# A nanobody against 6-phosphogluconate dehydrogenase, swap by swap

The starting design is a 127-residue nanobody that sits, mainly through its CDR2 and CDR3 loops, on the NAD(+)-dependent 6-phosphogluconate dehydrogenase (gndA) of Haloferax volcanii. Every structure and outcome here comes from computation, not from laboratory measurement.

Target sequence: MQLGVIGLGRMGRIVVDRVLDAGHEVVAFDLSAEAVAAAADAGAEPADSVADLVDRLGDDKRIWLMVPAGDAVDATLDDLDPHLDGDDVVVDGGNSHFEESVRRAEACSAAYLDCGTSGGPAGAELGFSLMVGGPQWAYDELTPVFDAVATGPDGHGHMGDSGSGHYVKMVHNGVEYALMQAYGEGFELLAEGRYDLDLESVAKTWNNGAVIRSWLLELCEEAFREEGSDLGDVDDHVAGGSTGTWTVQEALEQEVPVPLIYQSLAERFGSRADDRFSRRLANRLRYGFGRHEVARKDD

Starting design: QVQLVETGGGLVQPGGSLRLSCTASGFTFSKYAMNWVRQAPGKGLEWLSLISAVGVSTLYADSVKGRFTISRDNAKNTLYLQMNSLQPDDTAVYFCARLTFKENPETGYRTDTFDVWGQGTQVTVSS

The two are predicted to dock like this:
Amino acid sequence: MQLGVIGLGRMGRIVVDRVLDAGHEVVAFDLSAEAVAAAADAGAEPADSVADLVDRLGDDKRIWLMVPAGDAVDATLDDLDPHLDGDDVVVDGGNSHFEESVRRAEACSAAYLDCGTSGGPAGAELGFSLMVGGPQWAYDELTPVFDAVATGPDGHGHMGDSGSGHYVKMVHNGVEYALMQAYGEGFELLAEGRYDLDLESVAKTWNNGAVIRSWLLELCEEAFREEGSDLGDVDDHVAGGSTGTWTVQEALEQEVPVPLIYQSLAERFGSRADDRFSRRLANRLRYGFGRHEVARKDD
Amino acid sequence: QVQLVETGGGLVQPGGSLRLSCTASGFTFSKYAMNWVRQAPGKGLEWLSLISAVGVSTLYADSVKGRFTISRDNAKNTLYLQMNSLQPDDTAVYFCARLTFKENPETGYRTDTFDVWGQGTQVTVSS
Repeated sequence: MQLGVIGLGRMGRIVVDRVLDAGHEVVAFDLSAEAVAAAADAGAEPADSVADLVDRLGDDKRIWLMVPAGDAVDATLDDLDPHLDGDDVVVDGGNSHFEESVRRAEACSAAYLDCGTSGGPAGAELGFSLMVGGPQWAYDELTPVFDAVATGPDGHGHMGDSGSGHYVKMVHNGVEYALMQAYGEGFELLAEGRYDLDLESVAKTWNNGAVIRSWLLELCEEAFREEGSDLGDVDDHVAGGSTGTWTVQEALEQEVPVPLIYQSLAERFGSRADDRFSRRLANRLRYGFGRHEVARKDD
Repeated sequence: QVQLVETGGGLVQPGGSLRLSCTASGFTFSKYAMNWVRQAPGKGLEWLSLISAVGVSTLYADSVKGRFTISRDNAKNTLYLQMNSLQPDDTAVYFCARLTFKENPETGYRTDTFDVWGQGTQVTVSS
């Protein structure tokens, strides 16, 4: 089939390349002329604008967006919408909050699919896991494209109504935070415990038959291989957290307890602070009623 | 070495017009999408308009759509903003900015960012 792709960063290029490799046709556009030229060298038909891309597509347009989350999505949809009708389909493969995806689905003249995409840059080789929300008929129409982009036929699924794709992806990232924290704590105990262990070997052994095997554990093995069991000079400041924050906010809104996900987010926040007021106060209180010696910053 | 320099600001009466220019040097101007952004007194930055590297695709914020026109001359390394029907709330420092993309190495998703800014030119709309 013919697919328009708007947004040709690394993730958008993976979509282009995989769709072309599956024998489909691609019309590609990006604000960067260099990105468009690179997609054309790979076999895509270049477009000069959103309007030009739409003109090169046939009836019943199928368009995949890989633009930055936020205003860029809305601006792109504003450009597209005069050219769209209810027989067309737009896939938002970006990383938007699910409430924005619901709003966009309601405003869009085409059927709108919110596509949570997991796998990052590794999706070039392995394919993605795709979590798709929106109209069932639109999801079904795009199955040949999803088959090409996903890791396999089971690597994509229709999650539910509009917003459910980005919602399920958000929750996936919350679970990922908890898993990363659990692996981190386990390996820290092993690293600081009573045995002198090769943590690359431990991760490798665990990932070959243990019940906790995972892709995250493969990445642990790789990290120990590249950095050593002490993780070299890798810093303990953990950045990010927006989708984990969204997961916790949603859990609070729905009154669903997610203590492990919440604690993992809190550990990230704690990693960013050297000098915790709460700990200084707790230490001072031990002096005030227990007469314990108070540790001072200067020794 | 990489520079953007805005000119054309000044005092204008309500309903008037101004044309801003932004001259680029130290990089290949025709490879980059370019933007206009303004900052009103005591306010944050407000994005106004974008033009693609080749100049075919343009975008406008709702606040200026129909009144402002972005254009570029790649042969002269110059970005323009034609501003018509100016009102007092258009009073701001106007910046041109080069669009680039910053990629998250873990997720592969990119965000747009402005990596080169001009010094800005003051536009004042007052009777």

Numbering is sequential along each chain rather than by an antibody scheme. CDR2 rests against target Leu31, Asp48, Ser49 and Ala75. In CDR3, binder Tyr109 nestles among target Met11, Met66, Gly94 and Asn95, while binder Glu103 and Arg110 form salt bridges with target Arg10 and Asp30, respectively.

Each round alters the parent sequence, meaning the best binder so far, and is judged against it.

## CDR2 around target Leu31

Round 1. Binder Leu50 lies against target Leu31. Would you expect p.Leu50Trp to help this binder engage the target?

Result: No, it is predicted to hinder engagement severely, and the swap is dropped. The binder can no longer be placed with confidence. Tryptophan may be too bulky for a space that accommodates leucine.

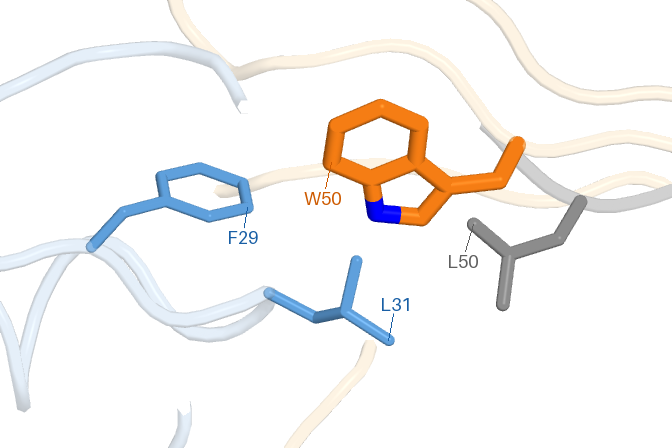
The p.Leu50Trp swap, with the old side chain in gray, the new one in orange, and target Phe29 and Leu31 in blue. These views use one predicted model apiece and draw its polar contacts as dashes; the text goes by what most predictions agree on, which may be fewer bonds.

Round 2. Binder Ala53 only grazes target Leu31 and Ala33. In what direction, if any, would p.Ala53Trp move binding?

Result: Upward, by prediction, and Trp53 joins the parent sequence. It contacts target Leu31, Ser32, Ala33, Val36 and Asp48 and hydrogen-bonds to the backbone of Asp30. Nearby, binder Ser57 gains a hydrogen bond to the backbone of target Val50. The broad ring probably fills space that alanine leaves empty.

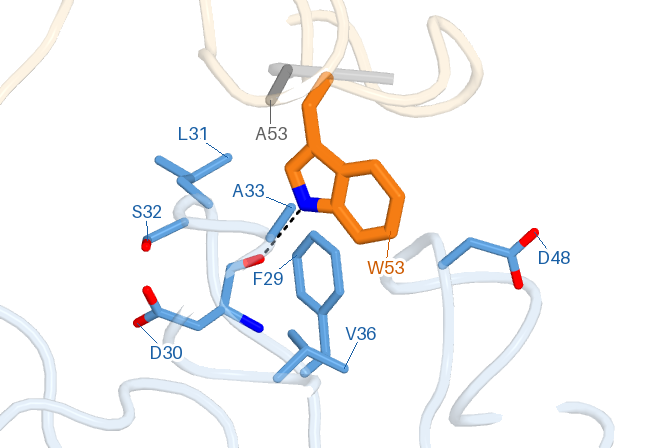
The p.Ala53Trp swap among target Asp30, Leu31, Ser32, Ala33, Val36 and Asp48.

## CDR3 and the far end of CDR2

Round 3. Binder Thr107 makes faint contact with target Met11, Gly120 and Pro121. Is the effect of p.Thr107Lys on affinity positive, negative, or null?

Result: Strongly negative in the prediction, so threonine stays. No reliable pose emerges to show why, though a long, charged side chain may disturb how CDR3 settles.

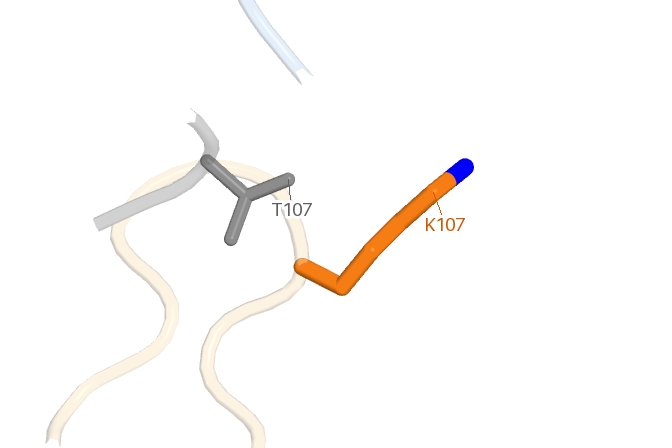
The p.Thr107Lys swap, with the old binder laid onto the new pose and no target residue near enough to draw.

Round 4. Binder Leu59 rests on target Ala75, and binder Asp112 just reaches target Pro68 and Ala72. True or false: p.Leu59Val with p.Asp112Phe would boost affinity.

Result: True, predicted affinity rises greatly, and both swaps are kept. Val59 still meets target Ala75, while Phe112 presses against target Leu31, Pro68 and Ala72. An aromatic ring plausibly suits this nonpolar patch better than a carboxylate, but the two swaps cannot be credited separately.

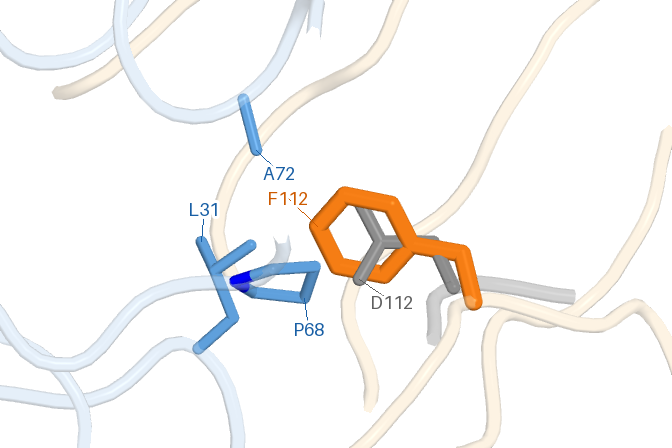
The p.Asp112Phe swap beside target Leu31, Pro68 and Ala72.

Round 5. Binder Val56 now leans on target Ser49. If you introduce p.Val56Ser, does binding go down?

Result: No, modelled binding holds about steady, and the parent sequence stands. Ser56 only skims target Asp48 and Ser49, and several distant contacts shift. Valine's packing here appears dispensable.

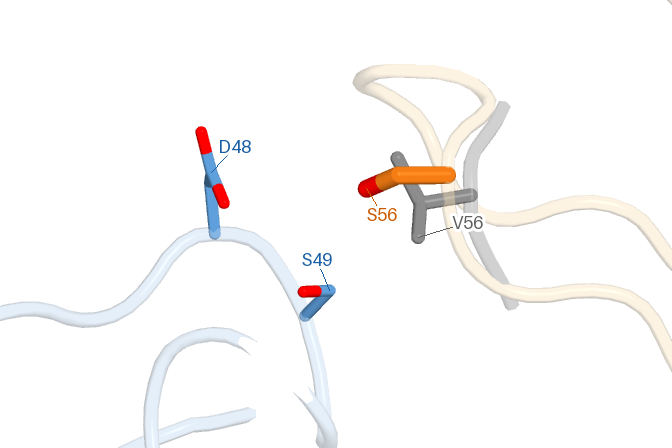
The p.Val56Ser swap near target Asp48 and Ser49.

Round 6. Binder Thr107 still sits at the fringe of target Met11, Gly120 and Pro121. Would you expect p.Thr107Met to help engagement?

Result: No, predicted engagement is far poorer, and the swap is discarded. Met107 scarcely reaches target Met11, Gly120 and Asn173. Binder Glu103 loses its salt bridge and packing with target Arg10, bonding to that residue's backbone instead. The longer side chain may rearrange the loop at its neighbours' expense.

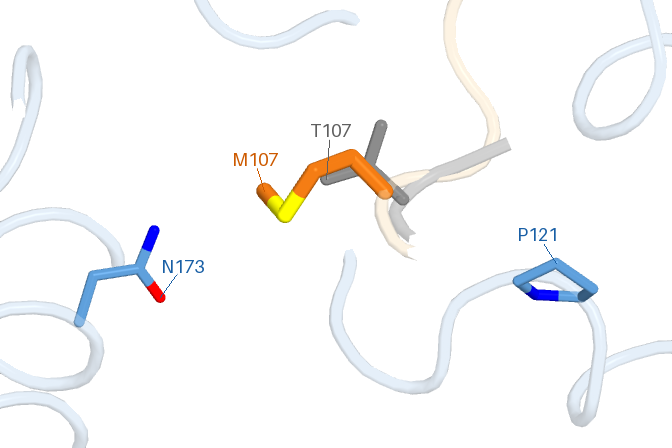
The p.Thr107Met swap with target Pro121 and Asn173.

Round 7. Binder Val56 remains against target Ser49. Which way, if any, would p.Val56Gly move binding?

Result: Computed binding moves upward, and Gly56 enters the parent sequence. Glycine hardly meets target Ser49, and binder Tyr109 loses its packing on target Met66, so the contacts do not explain the gain. Glycine may permit a backbone shape less accessible to valine or serine.

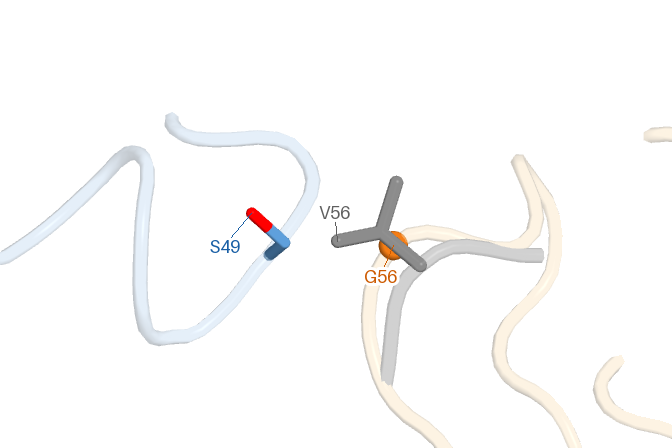
The p.Val56Gly swap next to target Ser49.

## The helix at target Asp79 and the loops across the site

Round 8. Binder Val59 touches target Ala75. Binder Tyr109 lies against target Met11, Gly94 and Asn95 and hydrogen-bonds to the backbone of Gly93. Is the effect of p.Val59His with p.Tyr109Asn positive, negative, or null?

Result: Slightly negative for predicted affinity, so neither is kept. His59 retains target Ala75 and adds packing and a hydrogen bond with Asp79. Asn109 keeps only a trace of contact with target Met11 and Asn95, and binder Ser57 loses its bond to target Val50. Gains at position 59 may partly offset the missing tyrosine ring.

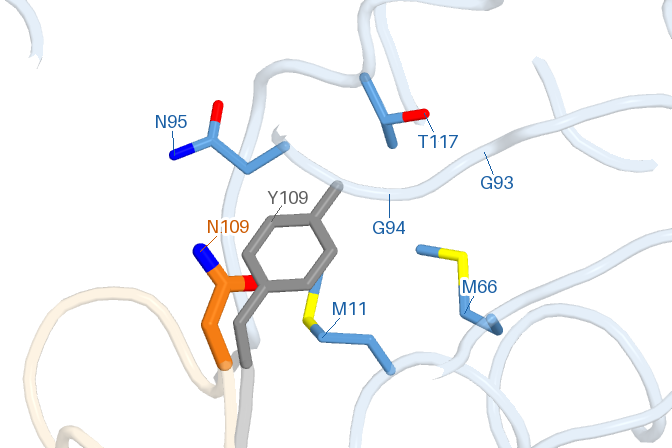
The p.Tyr109Asn swap among target Met11, Met66, Gly93, Gly94 and Asn95.

Round 9. Binder Val54 and Val59 rest on target Asp48 and Ala75, respectively. True or false: p.Val54Asn with p.Val59Trp would boost affinity.

Result: False; computed affinity stays about level, and the parent sequence is unchanged. Asn54 adds a hydrogen bond to the backbone of target Asp48. Trp59 spans target Leu31, Ala75 and Asp79, hydrogen-bonding to the last. However, binder Leu50 comes away from target Leu31, and binder Trp53 from target Val36 and Asp48, which may cancel the gains.

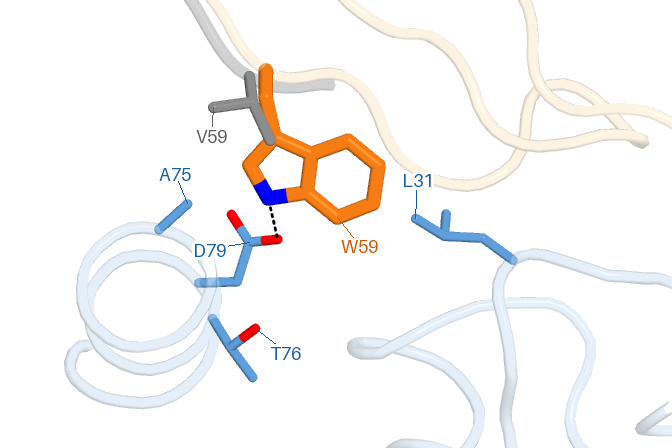
The p.Val59Trp swap with target Leu31, Ala75, Thr76 and Asp79.

Round 10. In CDR1, binder Lys31 contacts target Ala33, while binder Gly108 in CDR3 brushes target Arg10, Met11 and Pro121. If you introduce p.Lys31Met and p.Gly108Trp, does binding go down?

Result: No, it is expected to hold roughly steady, and neither swap is adopted. Met31 lies along target Ala33 and Glu34, and Trp108 covers target Met11, Gly120 and Pro121. Meanwhile, binder Trp53 loses its hydrogen bond to target Asp30, and binder Glu103 its packing on target Arg10. New contacts seem to be traded for old ones.

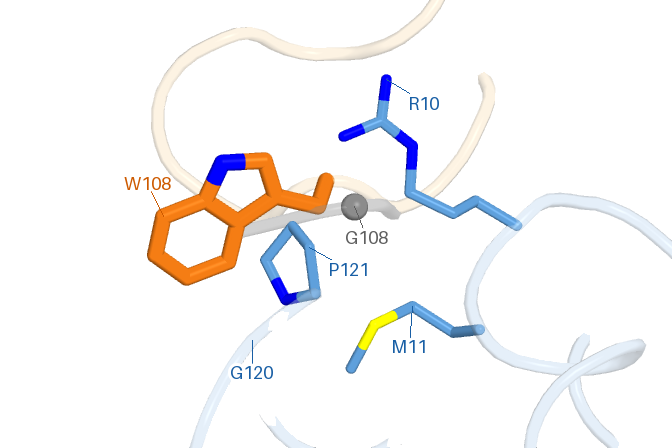
The p.Gly108Trp swap near target Arg10, Met11, Gly120 and Pro121.

Round 11. Binder Val54 still meets target Asp48, and binder Val59 meets target Ala75. In what direction, if any, would p.Val54Ser with p.Val59Tyr move binding?

Result: Slightly upward in the prediction, and both pass into the parent sequence. Each keeps the old contact and adds a hydrogen bond: Ser54 to the backbone of target Asp48, and Tyr59 to target Asp79, against which it also packs. The pair may help by adding polar contacts without displacing others, though neither swap is tested alone.

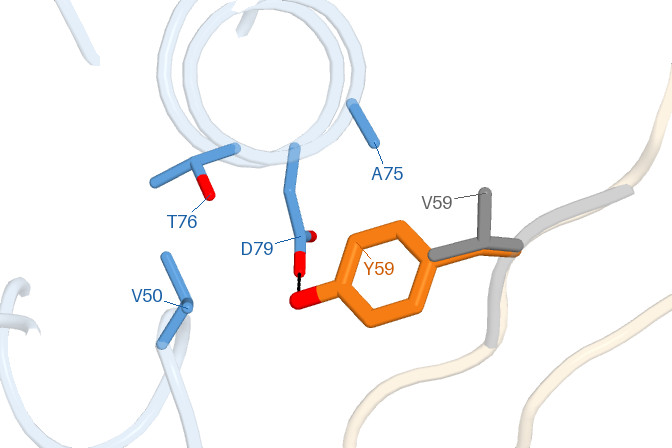
The p.Val59Tyr swap beside target Val50, Ala75, Thr76 and Asp79.

## The target loops at Asp30 and Gly120

Round 12. Binder Trp53 bonds to the backbone of target Asp30 and covers Leu31, Ser32, Ala33, Val36 and Asp48. Is the effect of p.Trp53Lys on affinity positive, negative, or null?

Result: The predicted effect is negative and large, so tryptophan remains. The modelled complex is too uncertain to read for contacts. Lysine, like alanine, presumably cannot supply the broad, flat surface this site accommodates.

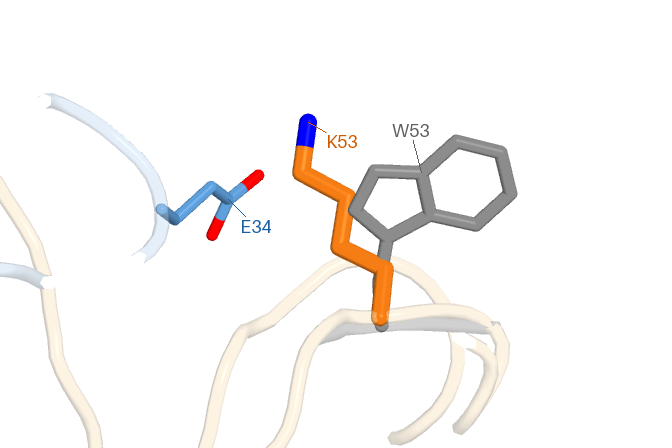
The p.Trp53Lys swap and target Glu34, with the old binder laid onto the new pose.

Round 13. Binder Thr107 lightly touches target Met11, Gly120 and Pro121. True or false: p.Thr107Phe would boost affinity.

Result: False; predicted affinity goes down, and the swap is left behind. Phe107 makes only glancing contact with those residues and target Glu176. Among other shifts, binder Tyr109 loses its packing on target Met11, and binder Ser57 a hydrogen bond to target Asp79. Charged, flexible nonpolar and aromatic replacements all fare worse here, suggesting that the loop prefers threonine's compact, branched shape.

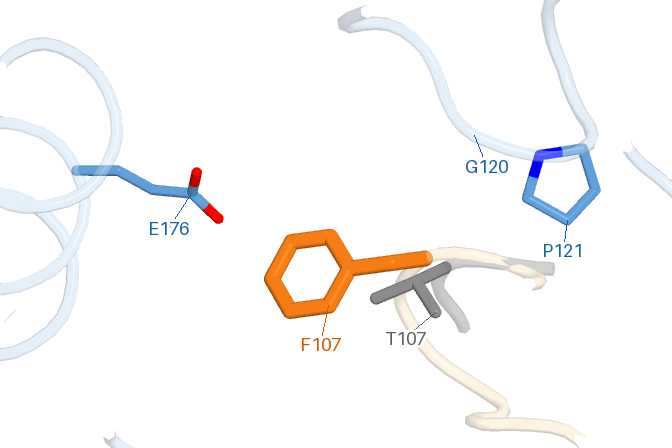
The p.Thr107Phe swap near target Gly120, Pro121 and Glu176.

Round 14. Binder Leu50 sits against target Leu31, while binder Arg110 lies on target Gly9 and forms a salt bridge with Asp30. If you introduce p.Leu50Asp and p.Arg110Lys, does binding go down?

Result: Yes, predicted binding drops sharply, and neither swap is retained. There is no dependable pose to inspect. Aspartate may put a charge against a nonpolar surface, and lysine may miss arginine's bonding geometry. Either or both could be responsible.

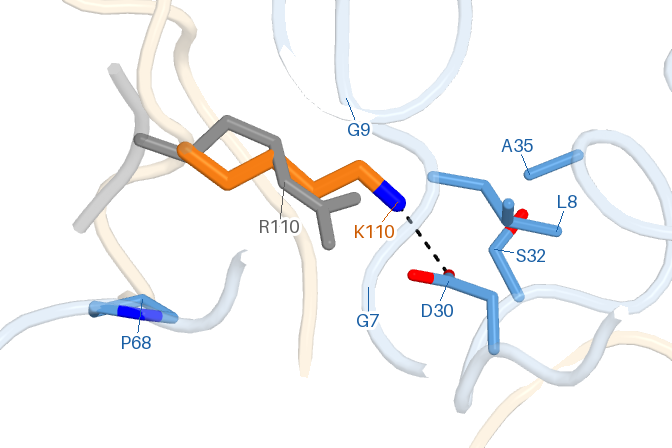
The p.Arg110Lys swap among target Gly7, Leu8, Gly9, Asp30 and Pro68.

## The whole interface

The best design comes from round 11 and is predicted to bind far better than the start, with a confidently modelled interface. Relative to the start, it carries p.Ala53Trp, p.Val54Ser, p.Val56Gly, p.Leu59Tyr and p.Asp112Phe.

Final design: QVQLVETGGGLVQPGGSLRLSCTASGFTFSKYAMNWVRQAPGKGLEWLSLISWSGGSTYYADSVKGRFTISRDNAKNTLYLQMNSLQPDDTAVYFCARLTFKENPETGYRTFTFDVWGQGTQVTVSS

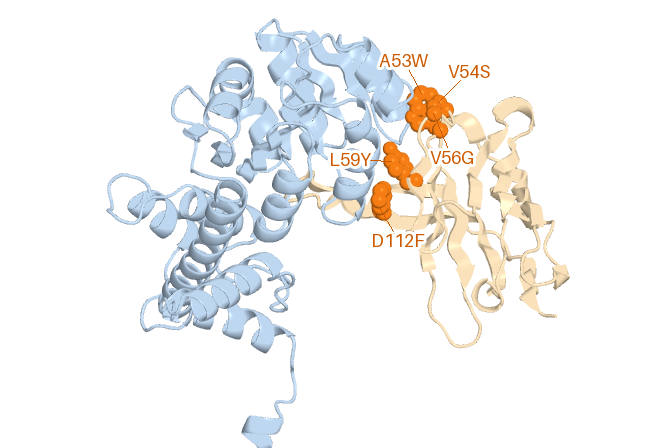
The final complex, with the target in pale blue, the binder in pale orange, and side chains that differ from the start as orange spheres.

The predictions favor a nonpolar cluster around target Leu31, formed by binder Ala33, Leu50, Trp53, Leu99 and Phe112. Tryptophan at 53 is directly supported by single swaps, as is glycine at 56. Support for an aromatic ring at 112 and hydrogen-bonding side chains at 54 and 59 comes only from paired swaps. In CDR3, the favored design keeps Tyr109 against target Met11, Gly94 and Asn95, with binder Glu103 and Arg110 matching the charges of target Arg10 and Asp30.

The predictions argue against tryptophan at binder position 50, lysine at 53, larger side chains at 107, and aspartate at 50 combined with lysine at 110. Overall, they favor added bulk where it fills open space while leaving the surrounding contacts largely intact.